# Nanobody substitutions at the helical face of YodB

An aspartate sits on a helix of YodB, an HTH-type transcriptional regulator from Comamonadaceae, placing a negative charge between a leucine one turn back and a valine one turn ahead. The nanobody variants ranked here are modelled against this surface. All structures and outcomes are computed predictions, plausible but untested by experiment.

Target sequence: MDRTAENPAAPAGIDTPVPKHASECPVEEWLAFLGHRWNALILWHLQTGPKRHGELVGCLAGITPKVLTERLDGLEQRGLVSRELLASFPRGVLYTLSARGRSLVLVLDQLEVWAKTGVAHERTN

Starting nanobody: QLQLVESGGGLVQAGGSMRLSCAASRNIRYYLVGWHRQAPGKQRELVAKILLGTIVYADSVKGRFTISRDNTKNTVYLQMNSLKVEDTAVYYCAAYDVEEFKWYWGQGTQVTVSS

Predicted starting complex, target first:
Amino acid sequence: MDRTAENPAAPAGIDTPVPKHASECPVEEWLAFLGHRWNALILWHLQTGPKRHGELVGCLAGITPKVLTERLDGLEQRGLVSRELLASFPRGVLYTLSARGRSLVLVLDQLEVWAKTGVAHERTN
Amino acid sequence: QLQLVESGGGLVQAGGSMRLSCAASRNIRYYLVGWHRQAPGKQRELVAKILLGTIVYADSVKGRFTISRDNTKNTVYLQMNSLKVEDTAVYYCAAYDVEEFKWYWGQGTQVTVSS
Repeated sequence: MDRTAENPAAPAGIDTPVPKHASECPVEEWLAFLGHRWNALILWHLQTGPKRHGELVGCLAGITPKVLTERLDGLEQRGLVSRELLASFPRGVLYTLSARGRSLVLVLDQLEVWAKTGVAHERTN
Repeated sequence: QLQLVESGGGLVQAGGSMRLSCAASRNIRYYLVGWHRQAPGKQRELVAKILLGTIVYADSVKGRFTISRDNTKNTVYLQMNSLKVEDTAVYYCAAYDVEEFKWYWGQGTQVTVSS
């Protein structure tokens, strides 16, 4: 672990790479996670309402059921998606955004604004 | 501070149409704006939202409801067609300021769909 890897004063905008390490920057881990197209797209599609596994396969052109299962497991592990076992017809699992998942979609919406407008464009008139 | 005022709610027969309006006290071009609703005994749920040119609808209203906005009038609209009894709820206009990380809500307008 390198406490001194960046040594310099760390001004905003940075003349040296900061933060110093991936293990010290949870944002980097989240960016890597969201960088997989499927993770963000799954969250985006769940904002319209709960969905079964097959419905999500249908929404995500090109995903295999195995990959979707793997992604959903990771999303649930991170507390972003909840599963409900349906007791009656037809039986199966219903996936929904958790409160944390809905908050993350809001972060993605903010990123979209930033990317499309440059932020310097006035929010007011 | 942004203020939102809804109008247009009321009583309508199933199969009918209604338009809700939401007047904003300032320019909302770069806000995430939309409509949410809360039926008795249920949690508030998203109905529709606009962020720049991207529009999202809840599955339950897709094809029947249309959200739009007029940035010159700082107004957001929700056109509701083919109304069902299940659409009965208080409808709230909402705007999210992406720079302040803050939601602004209207006071709500009741929509009642009778059979």

Numbering runs sequentially along each chain and follows no antibody scheme. The aspartate is target Asp109, and it pairs with binder Lys49 in CDR2. Binder Leu51 and Leu52 lie farther along the same helix, CDR3 covers the stretch from target Leu106 to Val113, and CDR1 reaches the target's C-terminal tail. Each variant is made from the incumbent, the best design so far.

## Glu99Val

Glu99Val, in CDR3, leaves predicted binding about the same. Valine gives up the glutamate's salt bridge to target Arg123 but still rests against that residue and also reaches Ala120. In CDR1, Tyr30 loses target His121 and Tyr31 its hydrogen bond to Arg123. These tail contacts seem to count for little, and the starting design remains the incumbent.

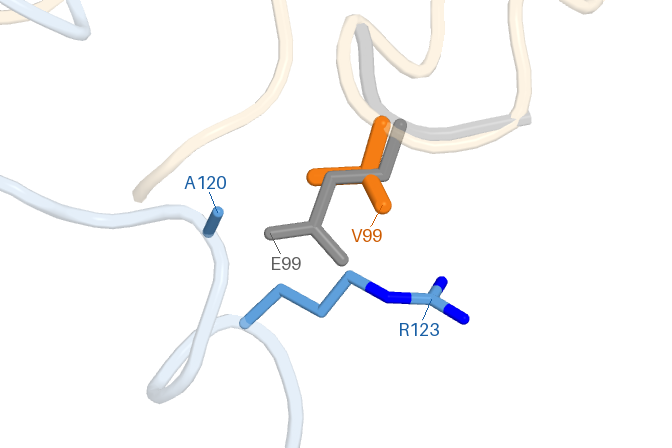
Glu99Val near target Ala120 and Arg123, with the old side chain gray, the new one orange and target residues blue. Each close-up shows one of several predicted models, with close polar atoms joined by dashes; the description keeps to bonds found in a majority of the models.

## Tyr31Gln and Lys49His

With Tyr31Gln in CDR1 and Lys49His in CDR2, predicted binding is weaker. Tyr31 hydrogen-bonds to target Arg123, while Lys49 bonds to target Gln47 and pairs with Asp109. The variant has no reliable placement. A shorter, mostly neutral histidine probably cannot sustain the salt bridge, though either substitution could be responsible.

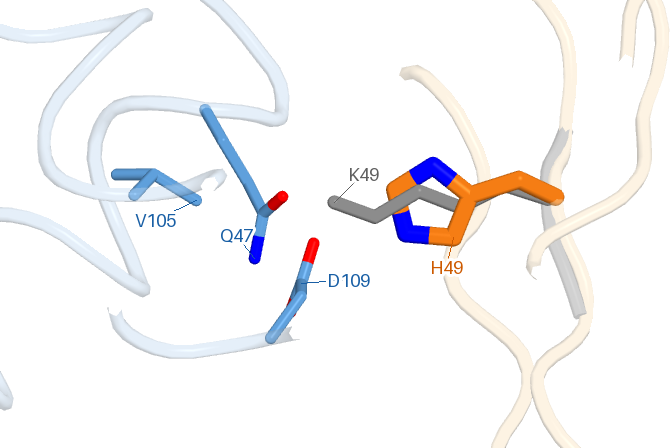
Lys49His beside target Gln47, Val105 and Asp109.

## Asn27Gln

The CDR1 variant Asn27Gln scores level with the incumbent and is not kept. Asparagine lies against target Thr124 and Asn125, whereas glutamine finds no lasting partner. Binder Tyr31 loses its bond to target Arg123, but binder Arg26 also moves away from that like charge, which may offset the losses.

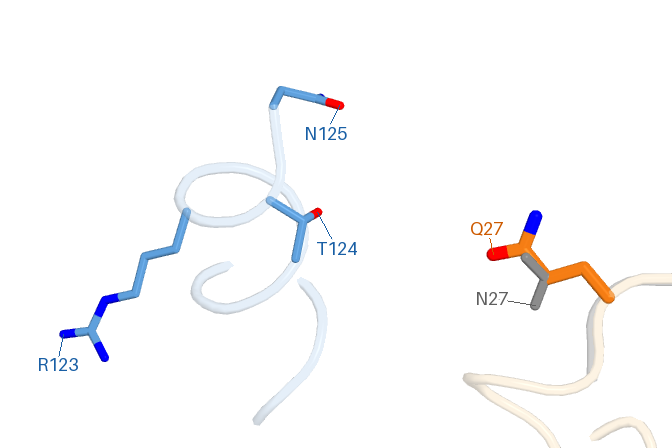
Asn27Gln with target Arg123, Thr124 and Asn125.

## Tyr96Met and Trp103Asn

Predicted affinity rises with Tyr96Met and Trp103Asn, both in CDR3, and this variant becomes the incumbent. Tyr96 contacts target Leu106 and hydrogen-bonds to Gln110; the flexible methionine lies against Asp109 and Gln110. Asn103 gives up the tryptophan's contact with target Leu106 and only grazes Gln110.

The wider interface shifts too. Binder Leu32 meets target Val113, binder Gln43 bonds to target Arg102, and binder Leu46 replaces Val56 against target Gln47. Binder Leu51 leaves target Asp109, and binder Thr54 loses its bond to Glu112. The gain may come from this reseating, and neither substitution can be credited alone.

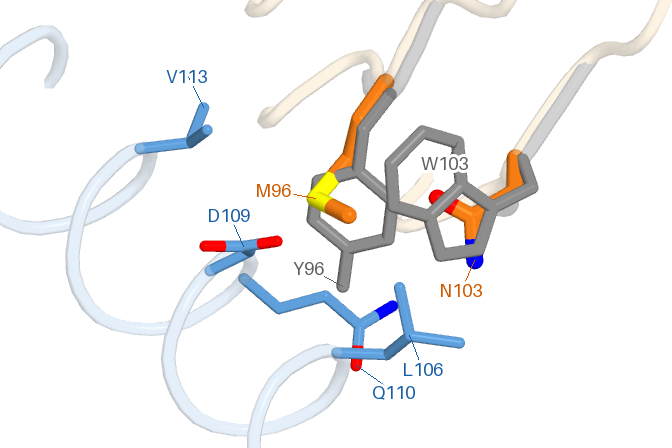
Tyr96Met and Trp103Asn beside target Leu106, Asp109, Gln110 and Val113.

## Tyr30Trp and Val98Thr

Combining Tyr30Trp in CDR1 with Val98Thr in CDR3 makes a poorer predicted binder. In the incumbent, Tyr30 rests on target Thr117, and Val98 on target Val113 and Trp114. The new contacts are uncertain. A hydroxyl may be unwelcome on that nonpolar patch, or the larger ring may fit badly.

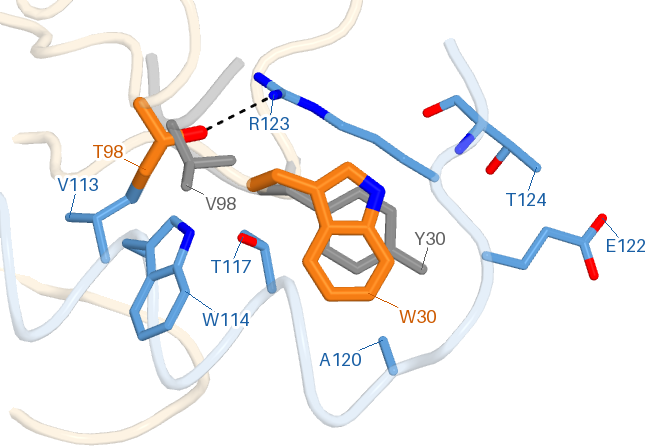
Tyr30Trp and Val98Thr with target residues including Val113, Trp114 and Thr117.

## Tyr30Met and Leu51Trp

The variant carrying Tyr30Met and the CDR2 substitution Leu51Trp scores far below the incumbent. It replaces both the tyrosine on target Thr117 and the leucine lying across target Glu112, Val113 and Lys116, and no dependable pose emerges. An indole may sit awkwardly on that surface, but this pair cannot separate the two effects.

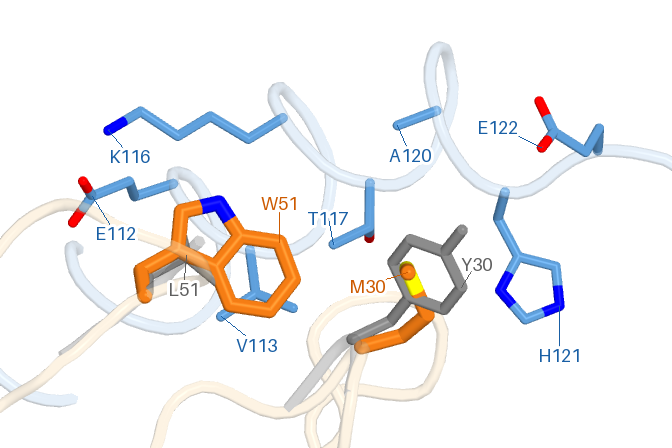
Leu51Trp and Tyr30Met near target Glu112, Val113, Lys116 and Thr117.

## Tyr30Ser and Tyr57His

Tyr30Ser with Tyr57His, in CDR2, makes no appreciable difference to predicted binding, so the incumbent stays. Serine loses the contact with target Thr117, histidine brushes target Thr48 just as tyrosine does, and binder Leu52 picks up target Lys116. Neither tyrosine appears essential.

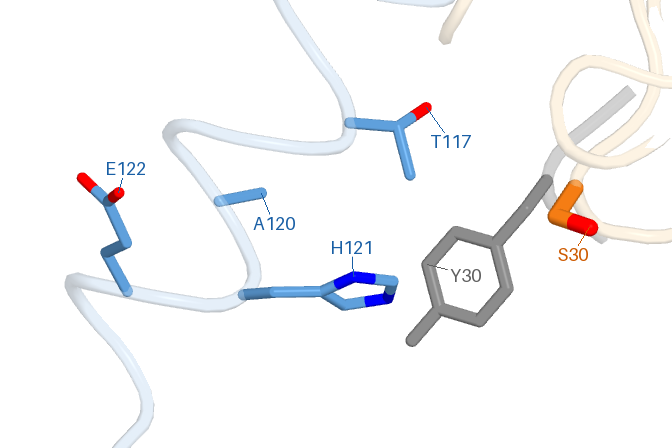
Tyr30Ser beside target Thr117, Ala120, His121 and Glu122.

## Lys49Asn and Leu51Asp

Predicted affinity falls steeply when CDR2 takes Lys49Asn and Leu51Asp. The complex cannot be modelled with confidence, but the chemistry suggests two problems. Asparagine cannot replace the lysine's salt bridge to target Asp109, and aspartate brings a negative charge to where leucine lies against target Glu112 and Val113. Both would work against recognition of an acidic stretch of helix.

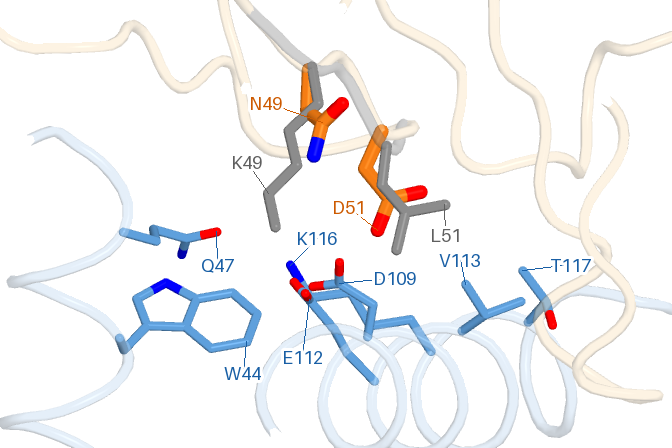
Leu51Asp and Lys49Asn with target residues including Gln47, Asp109, Glu112 and Val113.

## Lys102Glu

Reversing a CDR3 charge with Lys102Glu leaves predicted affinity essentially unchanged, and the incumbent stands. The lysine has no persistent partner, and glutamate only skims target Gln110, as expected of a peripheral position. Binder Leu52 gains contact with target Lys116 to no evident benefit.

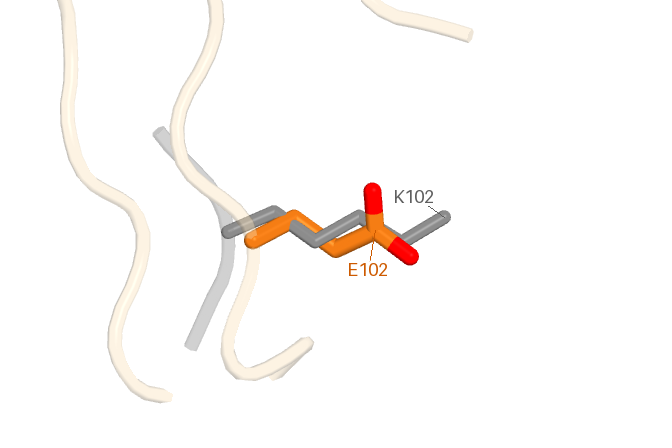
Lys102Glu, with no target residue near enough to draw.

## Leu51Trp

On its own, Leu51Trp gives a far poorer predicted binder. Leucine's seat on target Glu112, Val113 and Lys116 gives way to no trustworthy arrangement. This substitution is therefore enough to account for the earlier drop alongside Tyr30Met, perhaps because the broad fused rings have an unsuitable shape for the site.

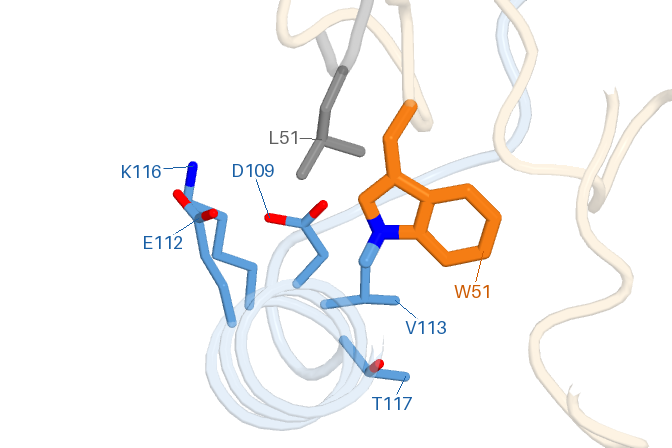
Leu51Trp beside target Asp109, Glu112, Val113, Lys116 and Thr117.

## Leu51Tyr and Asn103Trp

Predicted binding is stronger with Leu51Tyr and Asn103Trp, and both are carried forward. Tyrosine keeps leucine's contacts with target Glu112, Val113 and Lys116; its single ring plausibly suits the valine and the aliphatic stems of the charged residues. Where Asn103 only grazes target Gln110, the restored tryptophan covers Leu106, Asp109 and Gln110 and hydrogen-bonds to the Leu106 backbone.

Binder Gln43, Leu52 and Phe101 gain contacts with target Ala99, Lys116 and Val113 respectively, while binder Thr54, Met96 and Val98 lose theirs with Lys116, Asp109 and Trp114. The local change is larger at position 103, but the credit belongs to the pair.

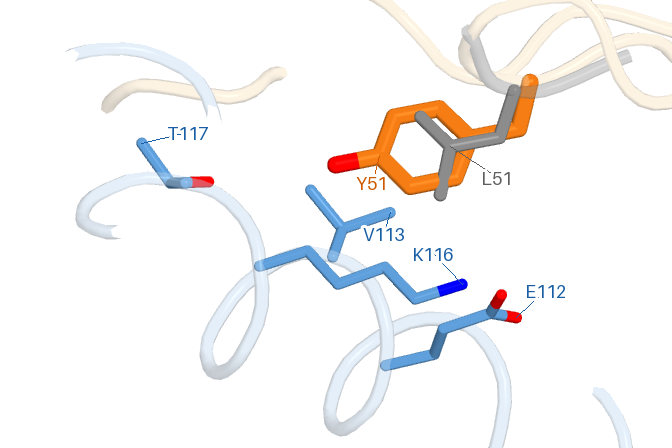
Leu51Tyr with target Glu112, Val113, Lys116 and Thr117.

## Tyr51Leu and Leu52Val

The CDR2 pair Tyr51Leu and Leu52Val scores below the incumbent. Leucine now only brushes target Asp109 and Glu112, leaving the tyrosine's packing unreplaced. Val52 stays on target Lys116 and adds a backbone hydrogen bond, but binder Phe101 loses target Val113 and binder Trp103 loses Asp109. Tyr51 may help seat CDR3, although Val52 could share the blame.

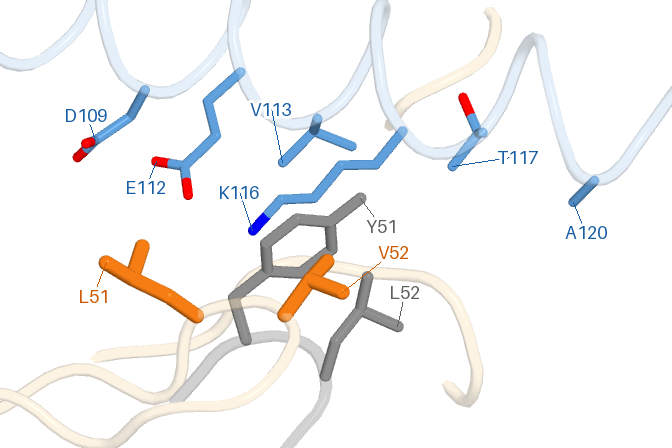
Tyr51Leu and Leu52Val near target Asp109, Glu112, Val113 and Lys116.

## Leu32Tyr and Phe101Trp

With Leu32Tyr in CDR1 and Phe101Trp in CDR3, predicted binding is much weaker. Leu32 sits on target Asp109 and Val113, while Phe101 contacts target Val113 and Trp114 and makes a backbone hydrogen bond to Gln110. The variant yields no convincing pose. Both side chains grow in the middle of the interface, so crowding at either is a reasonable guess.

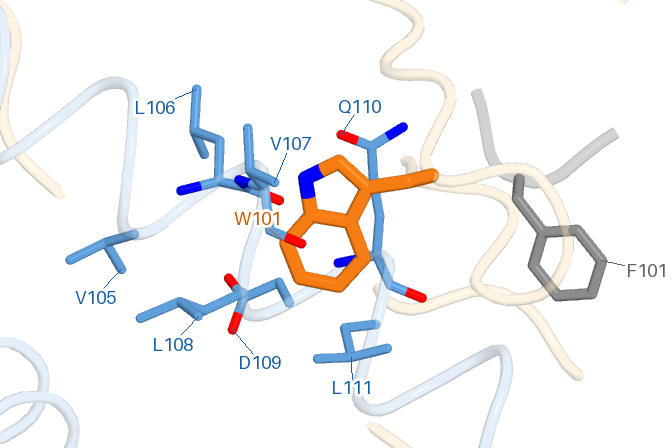
Phe101Trp beside the target segment from Val105 to Leu111.

## Trp103Val

Trp103Val lowers predicted affinity. Valine reaches only target Gln110, giving up Leu106, Asp109 and the backbone hydrogen bond. Binder Met96 and Phe101 both leave target Val113, gaining Asp109 and Gln110 respectively. This single substitution supports a role for Trp103, probably because an indole offers both a broad face and an NH donor.

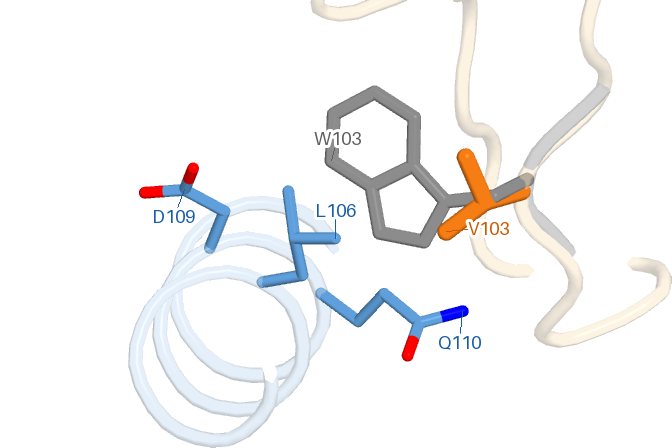
Trp103Val with target Leu106, Asp109 and Gln110.

## Tyr30Leu and Met96Asp

Together, Tyr30Leu and Met96Asp score far below the incumbent. Tyr30 makes only glancing contact with target Asn125, whereas Met96 lies on target Gln110 and Val113. The variant cannot be placed reliably. Since position 30 has already tolerated serine, suspicion falls on Asp96, which would bury a carboxylate near target Asp109.

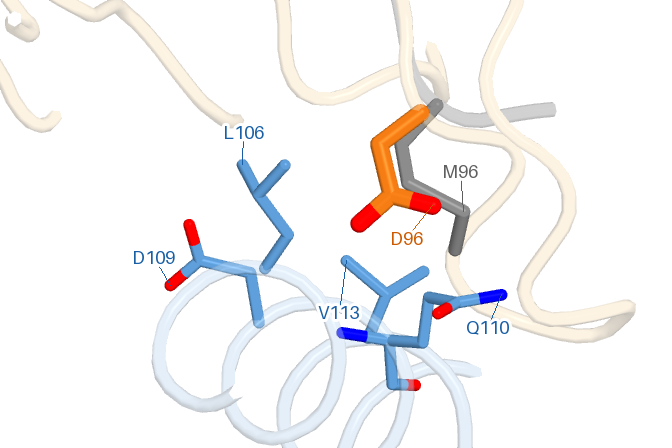
Met96Asp near target Leu106, Asp109, Gln110 and Val113.

## Lys102Glu in the Tyr51 and Trp103 background

This time Lys102Glu makes a better predicted binder, which becomes the incumbent. Lysine and glutamate both barely reach target Gln110, and the only new contact is elsewhere, between binder Val56 and target Trp44. The contacts do not really explain the gain, or why it appears only in this background.

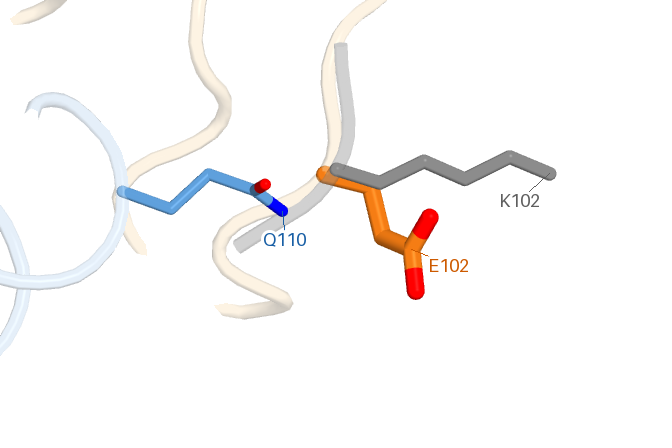
Lys102Glu beside target Gln110.

## Met96Leu

Predicted affinity rises with Met96Leu, and the substitution is kept. Leucine retains methionine's contacts with target Gln110 and Val113 and adds Asp109. Its branched, less flexible side chain may fill the space between CDR3 and the helix more snugly.

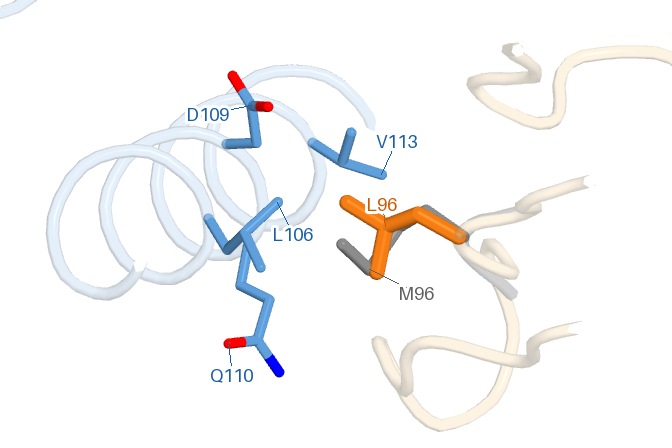
Met96Leu with target Leu106, Asp109, Gln110 and Val113.

## Leu51Tyr, Tyr96Leu and Lys102Glu together

The Met96Leu variant is the best design overall, with a confidently modelled interface and far stronger predicted binding than the start. Its net substitutions are Leu51Tyr, Tyr96Leu and Lys102Glu, since Trp103 is removed and then restored.

Final nanobody: QLQLVESGGGLVQAGGSMRLSCAASRNIRYYLVGWHRQAPGKQRELVAKIYLGTIVYADSVKGRFTISRDNTKNTVYLQMNSLKVEDTAVYYCAALDVEEFEWYWGQGTQVTVSS

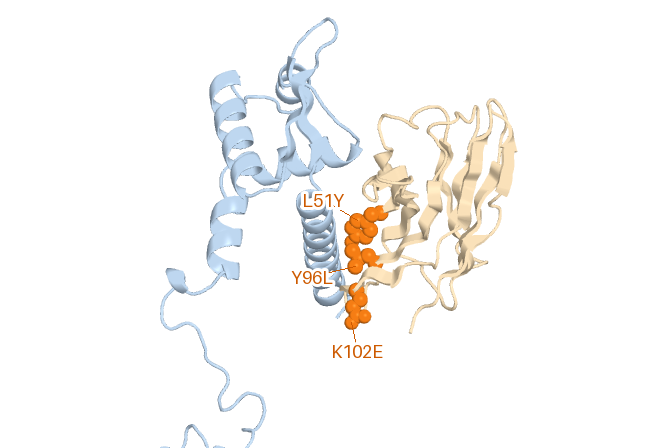
The whole final complex, with the target pale blue, the binder pale orange and side chains that differ from the start as orange spheres.

## What YodB wants from a binder

The predictions favor nonpolar and aromatic cover along the target helix from Leu106 to Thr117. On the binder, that means leucine at 96, tryptophan at 103 and tyrosine at 51, supported by Leu32, Leu52 and Phe101, with framework Trp105 against target Leu106.

Polar contacts complete the modelled interface. Binder Lys49 pairs with target Asp109, bonds to Gln47 and rests on Trp44, though it is never substituted alone. Framework Asp59 engages target Thr48 and Lys51, framework Gln43 holds target Ala99 and Arg102, and framework Leu46 touches target Gln47; none of these binder positions is varied. Glutamate at binder position 102 is favored only in the later background, and binder positions 27, 30, 57 and 99 each tolerate at least one replacement.

The clearest thing to avoid is tryptophan at binder position 51, and valine is a poorer choice than tryptophan at 103. Less certainly, because the evidence comes from paired substitutions, the predictions disfavor acidic side chains at 51 or 96, losing the positive charge at 49, and enlarging 32 and 101 together.